Mutating a minibinder against a Streptomyces signal peptidase

Target, a Streptomyces signal peptidase or possibly one domain of it: MTEQGREPRARFGVAEVTGPSMVPTLLHGDQLLVDYRASLRVGDVAVLRHPLQQDLLIVKRLAERRDGGWWVLGDNPGADGDSRVFGVVPPELLLGRVRSRFRPLAQDQRSVTGVVSWLVSAVRPVGPDRSLSRRLRAR

Starting minibinder: QKLFRLIRFALLLYRRIRKQYKNKNLKPFYRVRFDGDEIILELYFRYKDKNGNDSYVFVFALDFLYVDQ

Computed backbone of the complex, before any changes:
Amino acid sequence: MTEQGREPRARFGVAEVTGPSMVPTLLHGDQLLVDYRASLRVGDVAVLRHPLQQDLLIVKRLAERRDGGWWVLGDNPGADGDSRVFGVVPPELLLGRVRSRFRPLAQDQRSVTGVVSWLVSAVRPVGPDRSLSRRLRAR
Amino acid sequence: QKLFRLIRFALLLYRRIRKQYKNKNLKPFYRVRFDGDEIILELYFRYKDKNGNDSYVFVFALDFLYVDQ
């Protein structure tokens, strides 16, 4: 927090996604609207600090409440960099809920039909998904 | 570039929030602030008060995050 107490603090963040851990929900190059004040629920997508590399921000789905924190999983079944590797994430490492994503126009979509298709799909909400939580409980 | 991305999201949010305000001629007003290496974009509504002077209402601020996998 700055000592400029009259300066407003950010309510939202814009995040750029790199890497494949949330495919197909989020793709490399997607830009996310992150709400720092939203309450977090099972199934939400959140940005958090990596528990073992605190300067690294990652994006994961909140699969389950566990041990006073969160068990988080990537949506991509082929990626492993989530709670299966680093365990429960304490709540203080969560920055906020992902509300929506903006998908920039790809270079191969710069034709007239590509631009029209892009306009239809560029901005989408990121909704909750509890399917990962159900798989954990079935064990 | 970070600032352009912030402005784009601010415009999208402005359109949604602006719909909640009726009977006012509200204009967007943006202020860029730097906090160390971070860029913060602040959005206000600007309007004319009863005396014809500009007045400002804070709406929200945005920052930029790098999310790495």

Every structure and outcome here is a computer prediction, and none comes from a lab measurement.

Round 1 mutates the binder's Leu12 to Met, Asp63 to Ile and Val67 to Met. The predicted consequence is much weaker binding. The variant has no reliable docked structure. In the starting design, helix residue Leu12 only grazes target Val123, but the other two anchor the binder's third strand: Asp63 hydrogen bonds to target Tyr36, and Val67 nestles among target Val47, Leu57, Ile58 and Val59. Losing the polar contact or crowding that pocket could be responsible.

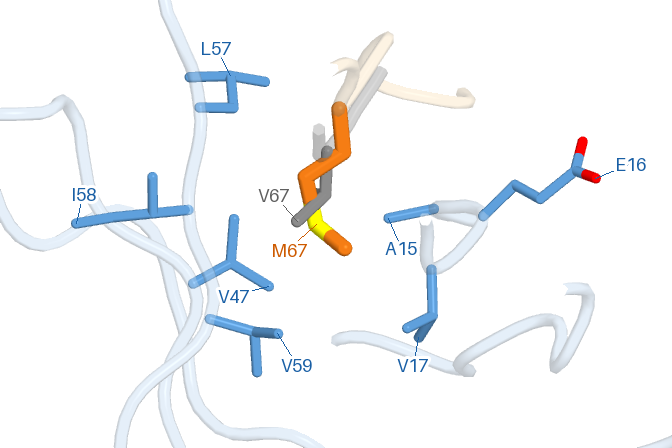
Val67 to Met near target Val47, Leu57, Ile58 and Val59, with the old side chain gray, the new one orange and target residues blue. These views use one predicted model apiece and draw its polar contacts as dashes; some don't hold up in repeat predictions, and the text doesn't count them.

In round 2, Phe58 to Met, Asp63 to Met and Leu65 to Gln are together predicted to be very unfavorable for binding. No dependable complex emerges. All three lie on the third strand, where Phe58 rests on target Pro8 and Leu65 on target Ala15, Val34, Tyr36 and Leu57. A polar glutamine may suit that greasy patch poorly, and methionine is a poor substitute for aspartate as a hydrogen bond partner.

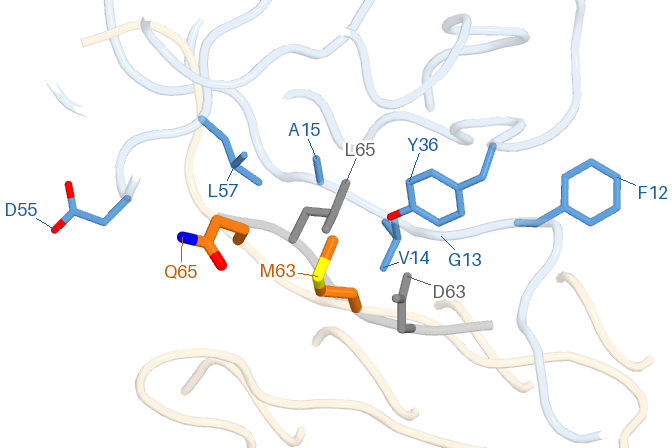
Leu65 to Gln and Asp63 to Met, with target Val14, Ala15, Tyr36 and Leu57.

Round 3 combines Arg5 to Tyr, Asp63 to Trp and Tyr66 to Val, which is likely, relative to the best design so far, to be highly detrimental to binding. The binder's placement becomes uncertain. Tyr66 has little contact to lose, but tyrosine cannot keep Arg5's salt bridge from the helix to target Glu16, and tryptophan may be too bulky beside target Ala10 and Tyr36.

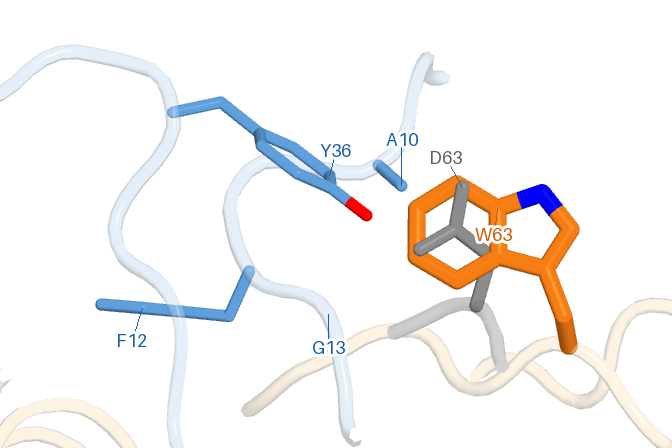
Asp63 to Trp, laid onto the earlier design's pose, with target Ala10, Phe12, Gly13 and Tyr36.

Round 4 tries Leu6 to Phe alone, which sharply weakens predicted affinity. Leucine reaches from the binder's helix to target Val14, whereas the phenylalanine variant cannot be placed with confidence. Both side chains are hydrophobic, so the likely problem is fitting a larger, rigid ring into this space.

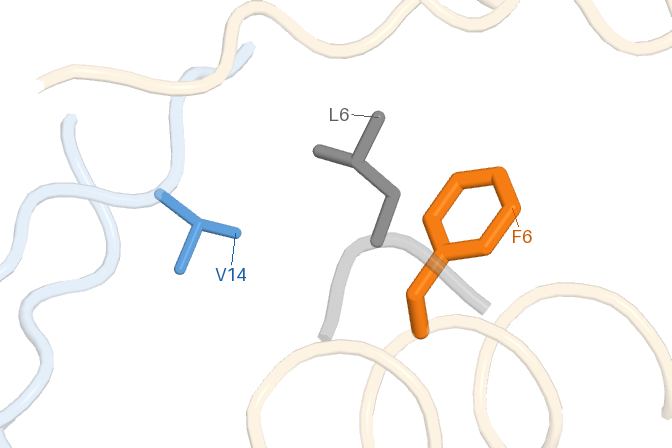
Leu6 to Phe beside target Val14.

Round 5 changes Gln69 to Tyr, and the modelled result is weaker binding. At the binder's C-terminus, glutamine hydrogen bonds to target Ser21, Lys60 and the backbone of Val59. Tyrosine lies against target Leu56 and Ile58, and its backbone bonds to target Thr18 and Ser21, but the links to Lys60 and Val59 disappear. The site seems to prefer an amide that can both donate and accept hydrogen bonds.

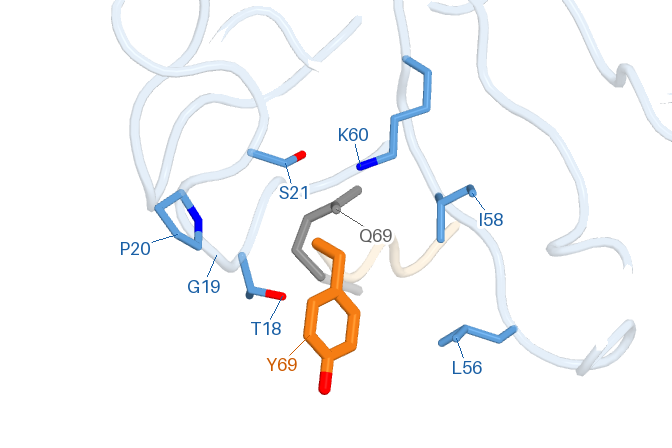
Gln69 to Tyr, with target Thr18, Ser21, Leu56, Ile58 and Lys60.

In round 6, Arg33 to Phe, Glu42 to Asp and Phe60 to Gln are computed to be strongly unfavorable for binding. No convincing pose remains. The set alters all three binder strands, removing Arg33's salt bridge to target Glu7 and the ring that Phe60 sets against target Phe12. Aspartate meanwhile retains the negative charge that Glu42 holds near target Glu7. These effects cannot be separated here.

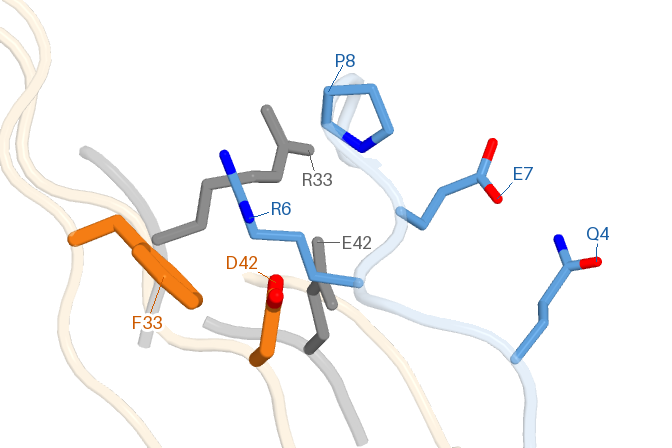
Arg33 to Phe and Glu42 to Asp, with target Arg6, Glu7 and Pro8.

Round 7 brings Ala61 to Pro, Leu62 to Ile and Gln69 to Phe, a combination likely to harm binding severely. The complex is no longer reliably predicted. Ala61 pairs backbone to backbone with target Arg11 and Phe12, and proline, which lacks an amide hydrogen, could break that pairing. Phenylalanine also gives up Gln69's side-chain hydrogen bonds. Replacing Leu62, which touches target Phe12, is chemically the mildest change.

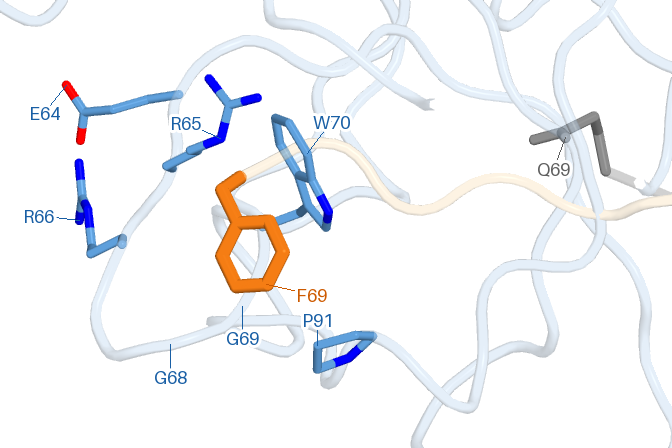
Gln69 to Phe, laid onto the earlier design's pose, with target Glu64, Arg65, Arg66, Trp70 and Pro91.

Round 8 makes the single mutation Arg33 to His, which lowers predicted affinity. From the binder's first strand, arginine forms a salt bridge with target Glu7 and hydrogen bonds to the backbone of target Pro8. The shorter, mostly neutral histidine makes no lasting contact. Binder Glu42 no longer sits near target Glu7, but that relief apparently does not make up for the loss.

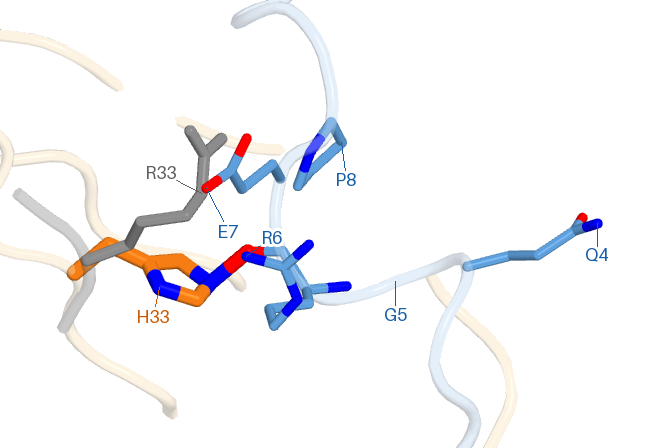
Arg33 to His, with target Arg6, Glu7 and Pro8.

Round 9 mutates Phe64 to Asn, and predicted binding is essentially preserved. On the third strand, phenylalanine leans on target Val14, which asparagine only brushes. That contact alone therefore seems to contribute little. With no clear gain, the starting sequence remains the best design so far.

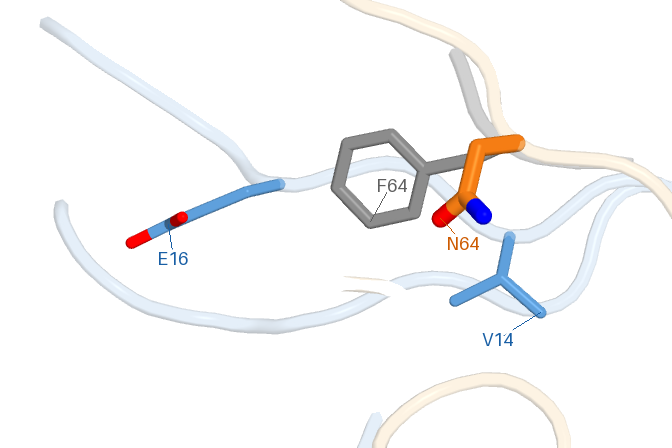
Phe64 to Asn, with target Val14 and Glu16.

In round 10, Arg5 to Asn, Leu13 to Met and Leu62 to Tyr are expected to be very unfavorable for binding. The variant finds no trustworthy position on the target. Asparagine removes the salt bridge to target Glu16, methionine alters the helix's contact with target Phe12 and Leu33, and tyrosine adds bulk beside target Phe12. Any of these could contribute.

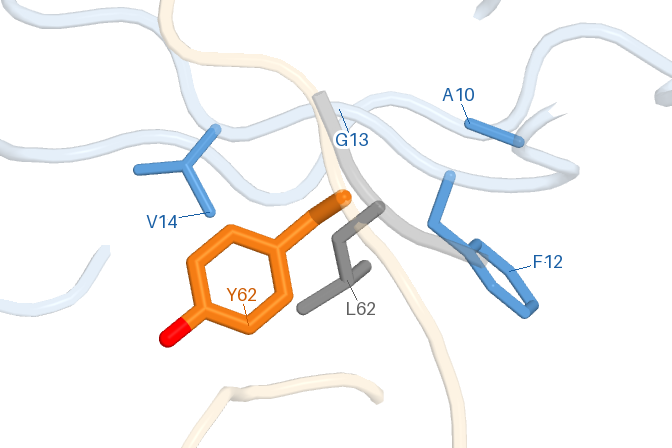
Leu62 to Tyr, with target Ala10, Phe12, Gly13 and Val14.

Round 11 pairs Leu65 to Ile with Asp68 to Ile, which is likely to benefit binding relative to the best design so far. Ile65 lets go of target Val34 and Tyr36 but keeps Ala15 and Leu57 and adds backbone pairing with Glu16. Ile68 stays against target Leu56 and gains backbone pairing with target Val59, while the aspartate's hydrogen bond to target Thr18 is lost, as is one from binder Val67. Binder Tyr66 now meets target Glu16, and Gln69 reaches target Val17 and the Gly19 backbone. Beta-branched residues favor extended strands, which may explain the fuller pairing, though neither mutation is tested alone. Both are carried forward.

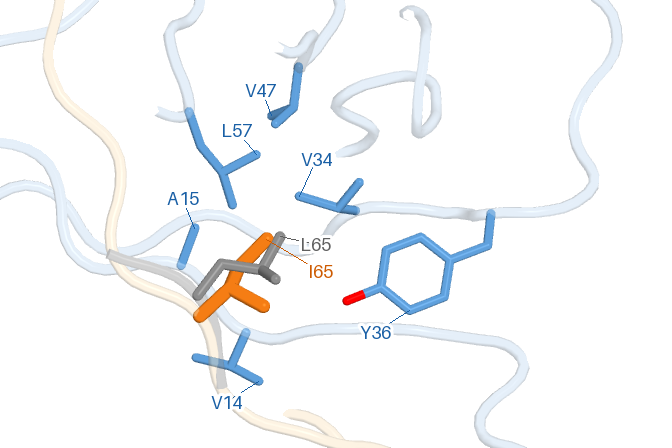
Leu65 to Ile, with target Val14, Ala15, Val34, Tyr36 and Leu57.

Round 12 tests Phe64 to Tyr, which improves predicted affinity. By now the phenylalanine touches both Val14 and Glu16 of the target. Tyrosine keeps those contacts and adds a hydrogen bond to Glu16. Given how little the ring mattered in round 9, the new hydroxyl is the probable source of the gain. Tyr64 is kept.

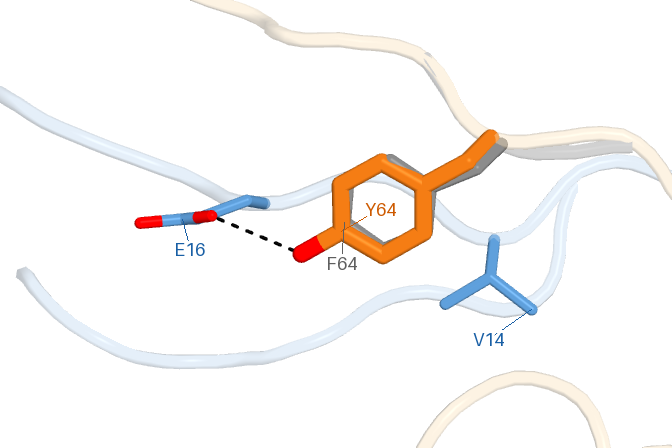
Phe64 to Tyr, with target Val14 and Glu16.

Round 13 introduces Ala61 to Met and Asp63 to Pro, with much weaker binding as the predicted consequence. No credible docked structure results. Both original residues pair with the target's backbone, Ala61 with Arg11 and Phe12, and Asp63 with Phe12 and Val14. Proline would be expected to interrupt this pairing and remove the bond to target Tyr36, although methionine's added size may also matter.

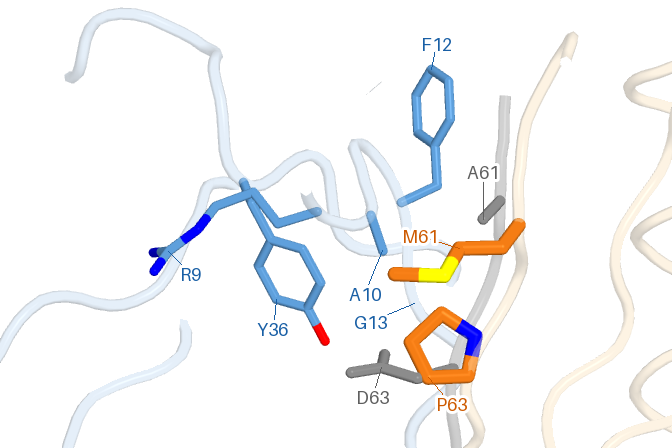
Asp63 to Pro and Ala61 to Met, with target Ala10, Phe12, Gly13 and Tyr36.

In round 14, Leu6 to Thr, Phe58 to Trp and Ile68 to Ser are modelled as strongly unfavorable for binding. The pose again becomes unreliable. Threonine and serine offer less hydrophobic surface to target Val14 and Leu56 respectively, while tryptophan enlarges the ring resting on target Pro8. The damage cannot be assigned to any one of them.

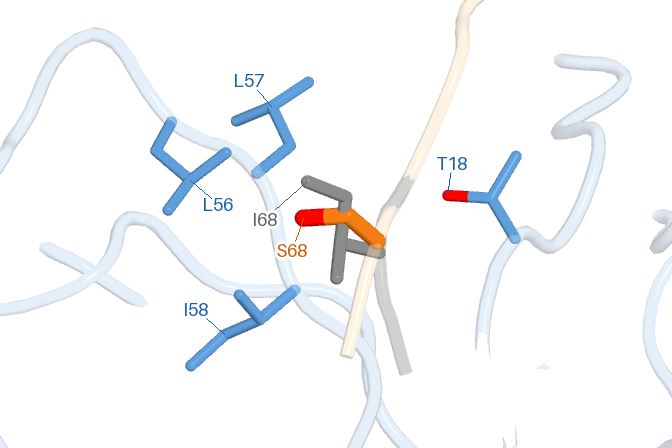
Ile68 to Ser, with target Thr18, Leu56, Leu57 and Ile58.

Round 15 combines Arg16 to Glu, Leu62 to Ile and Asp63 to Asn, which is likely to help binding. On the binder's helix, Arg16 sits near the like-charged target Arg99. Glutamate removes that potential repulsion without forming a steady contact. Leu62 only skims the target in the preceding design, whereas Ile62 settles against target Phe12, Gly13 and Val14. Asn63 retains aspartate's contacts, including the hydrogen bond to target Tyr36, so a negative charge seems unnecessary there. The credit cannot be divided, and all three are carried forward.

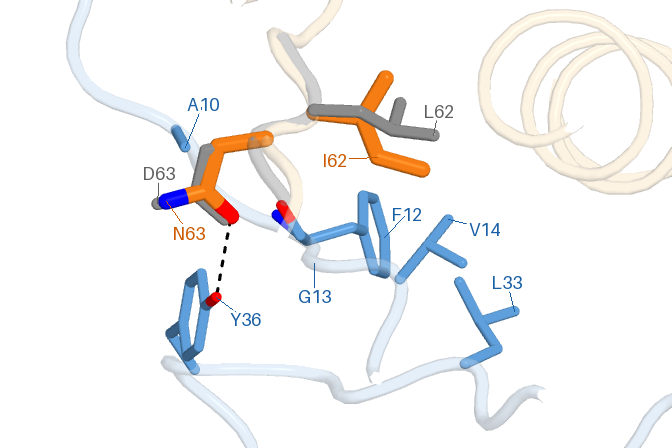
Asp63 to Asn and Leu62 to Ile, with target Phe12, Gly13, Val14 and Tyr36.

Round 16 makes Arg5 to Lys and Tyr66 to Arg, which leaves predicted affinity about as it is. Lysine keeps both the salt bridge to target Glu16 and the contact with target Gln31, suggesting that either positive residue serves. Arg66 only grazes target Glu16, where tyrosine lay against it, and binder Tyr64 slips off target Val14. Neither mutation is adopted.

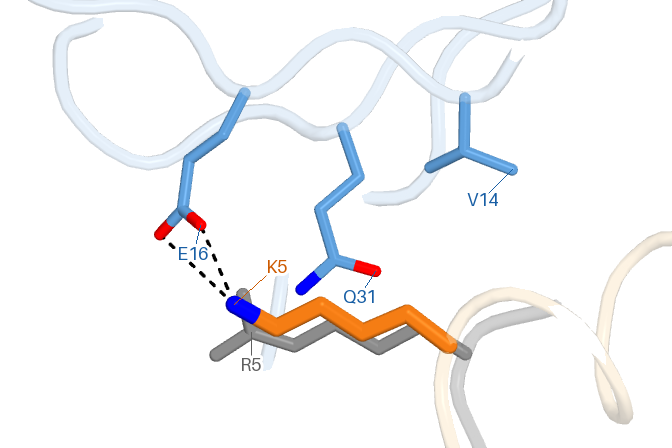
Arg5 to Lys, with target Val14, Glu16 and Gln31.

Round 17 changes Ile62 to Tyr, and the computed consequence is greatly weakened binding. Tyrosine touches target Phe12 but loses Gly13 and Val14. The binder's helix is affected too: Arg5, Arg8 and Leu13 lose their packing against target Gln31, Phe102 and Phe12 respectively, while Leu12 picks up target Phe102. The large ring seems to displace the helix, which would also fit round 10.

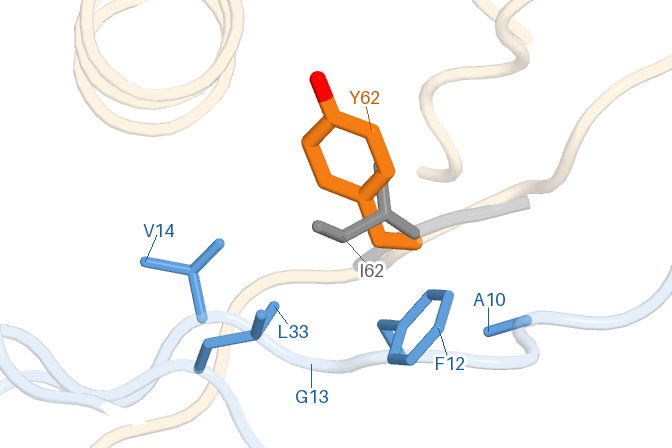
Ile62 to Tyr, with target Phe12, Gly13, Val14 and Leu33.

In round 18, Leu41 to Val, Tyr64 to Trp and Val67 to Ala are predicted to be unfavorable for binding. Binder position 41 has no steady target contact either way. Trp64 keeps target Val14 but loses Glu16, and Ala67 largely vacates the pocket that valine fills among target Ala15, Val17, Val47, Leu57 and Val59. Binder Ile65 gains target Val34 and Tyr36 but loses its pairing with Glu16, and the helix arginines release target Gln31. The emptied pocket and lost hydrogen bonds are plausible causes.

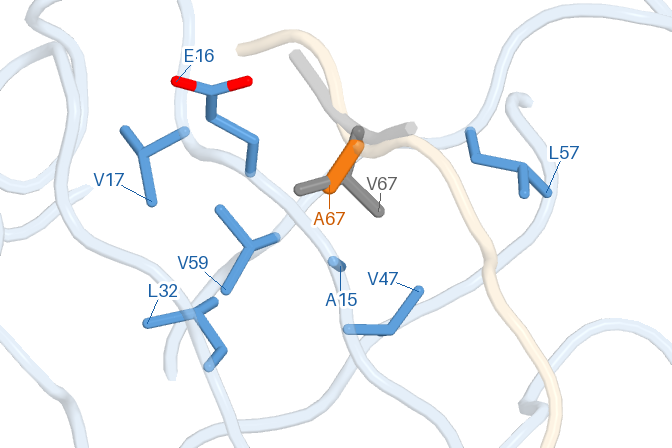
Val67 to Ala, with target Ala15, Val17, Val47, Leu57 and Val59.

The best design overall comes from round 15 and carries Arg16 to Glu, Leu62 to Ile, Asp63 to Asn, Phe64 to Tyr, Leu65 to Ile and Asp68 to Ile. It is predicted to bind far better than the start, with a confidently modelled interface.

Final minibinder: QKLFRLIRFALLLYREIRKQYKNKNLKPFYRVRFDGDEIILELYFRYKDKNGNDSYVFVFAINYIYVIQ

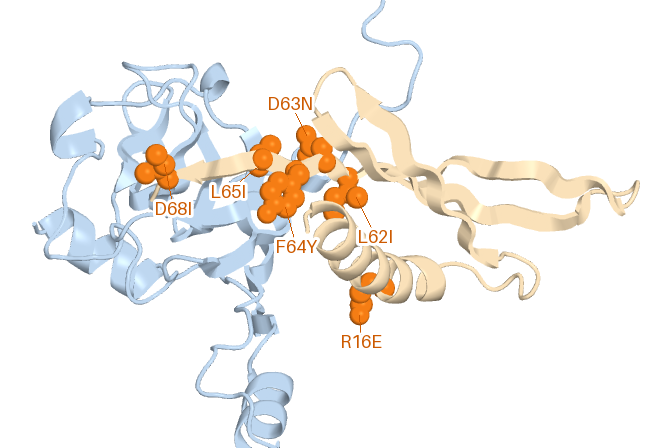
The whole final complex, with the target pale blue, the binder pale orange and side chains that differ from the start as orange spheres.

The predictions favor a binder whose strand, from position 61 onward, pairs with the target's backbone between Arg11 and Thr18 and then at Leu57 and Val59. Along it they favor isoleucine at 62, 65 and 68, a small hydrogen bonding residue at 63 for target Tyr36, tyrosine at 64 for target Glu16, and valine in the hydrophobic pocket at 67. Terminal glutamine is preferred, and in the final model it bonds to the backbone of target Gly19, Met22 and Leu26.

Beside that strand, the predictions favor Leu6, Phe9 and Leu13 on the binder's helix covering target Phe12, Val14 and Leu33, a positive residue at binder position 5 facing target Glu16, and arginine at 33 near target Glu7 and Pro8. Single mutations argue against aromatic rings at binder positions 6, 62 and 69. Combined mutations suggest, less firmly, avoiding proline in the pairing strand, hydrophobic residues at 63, a change of size at 67 and a positive charge near target Arg99.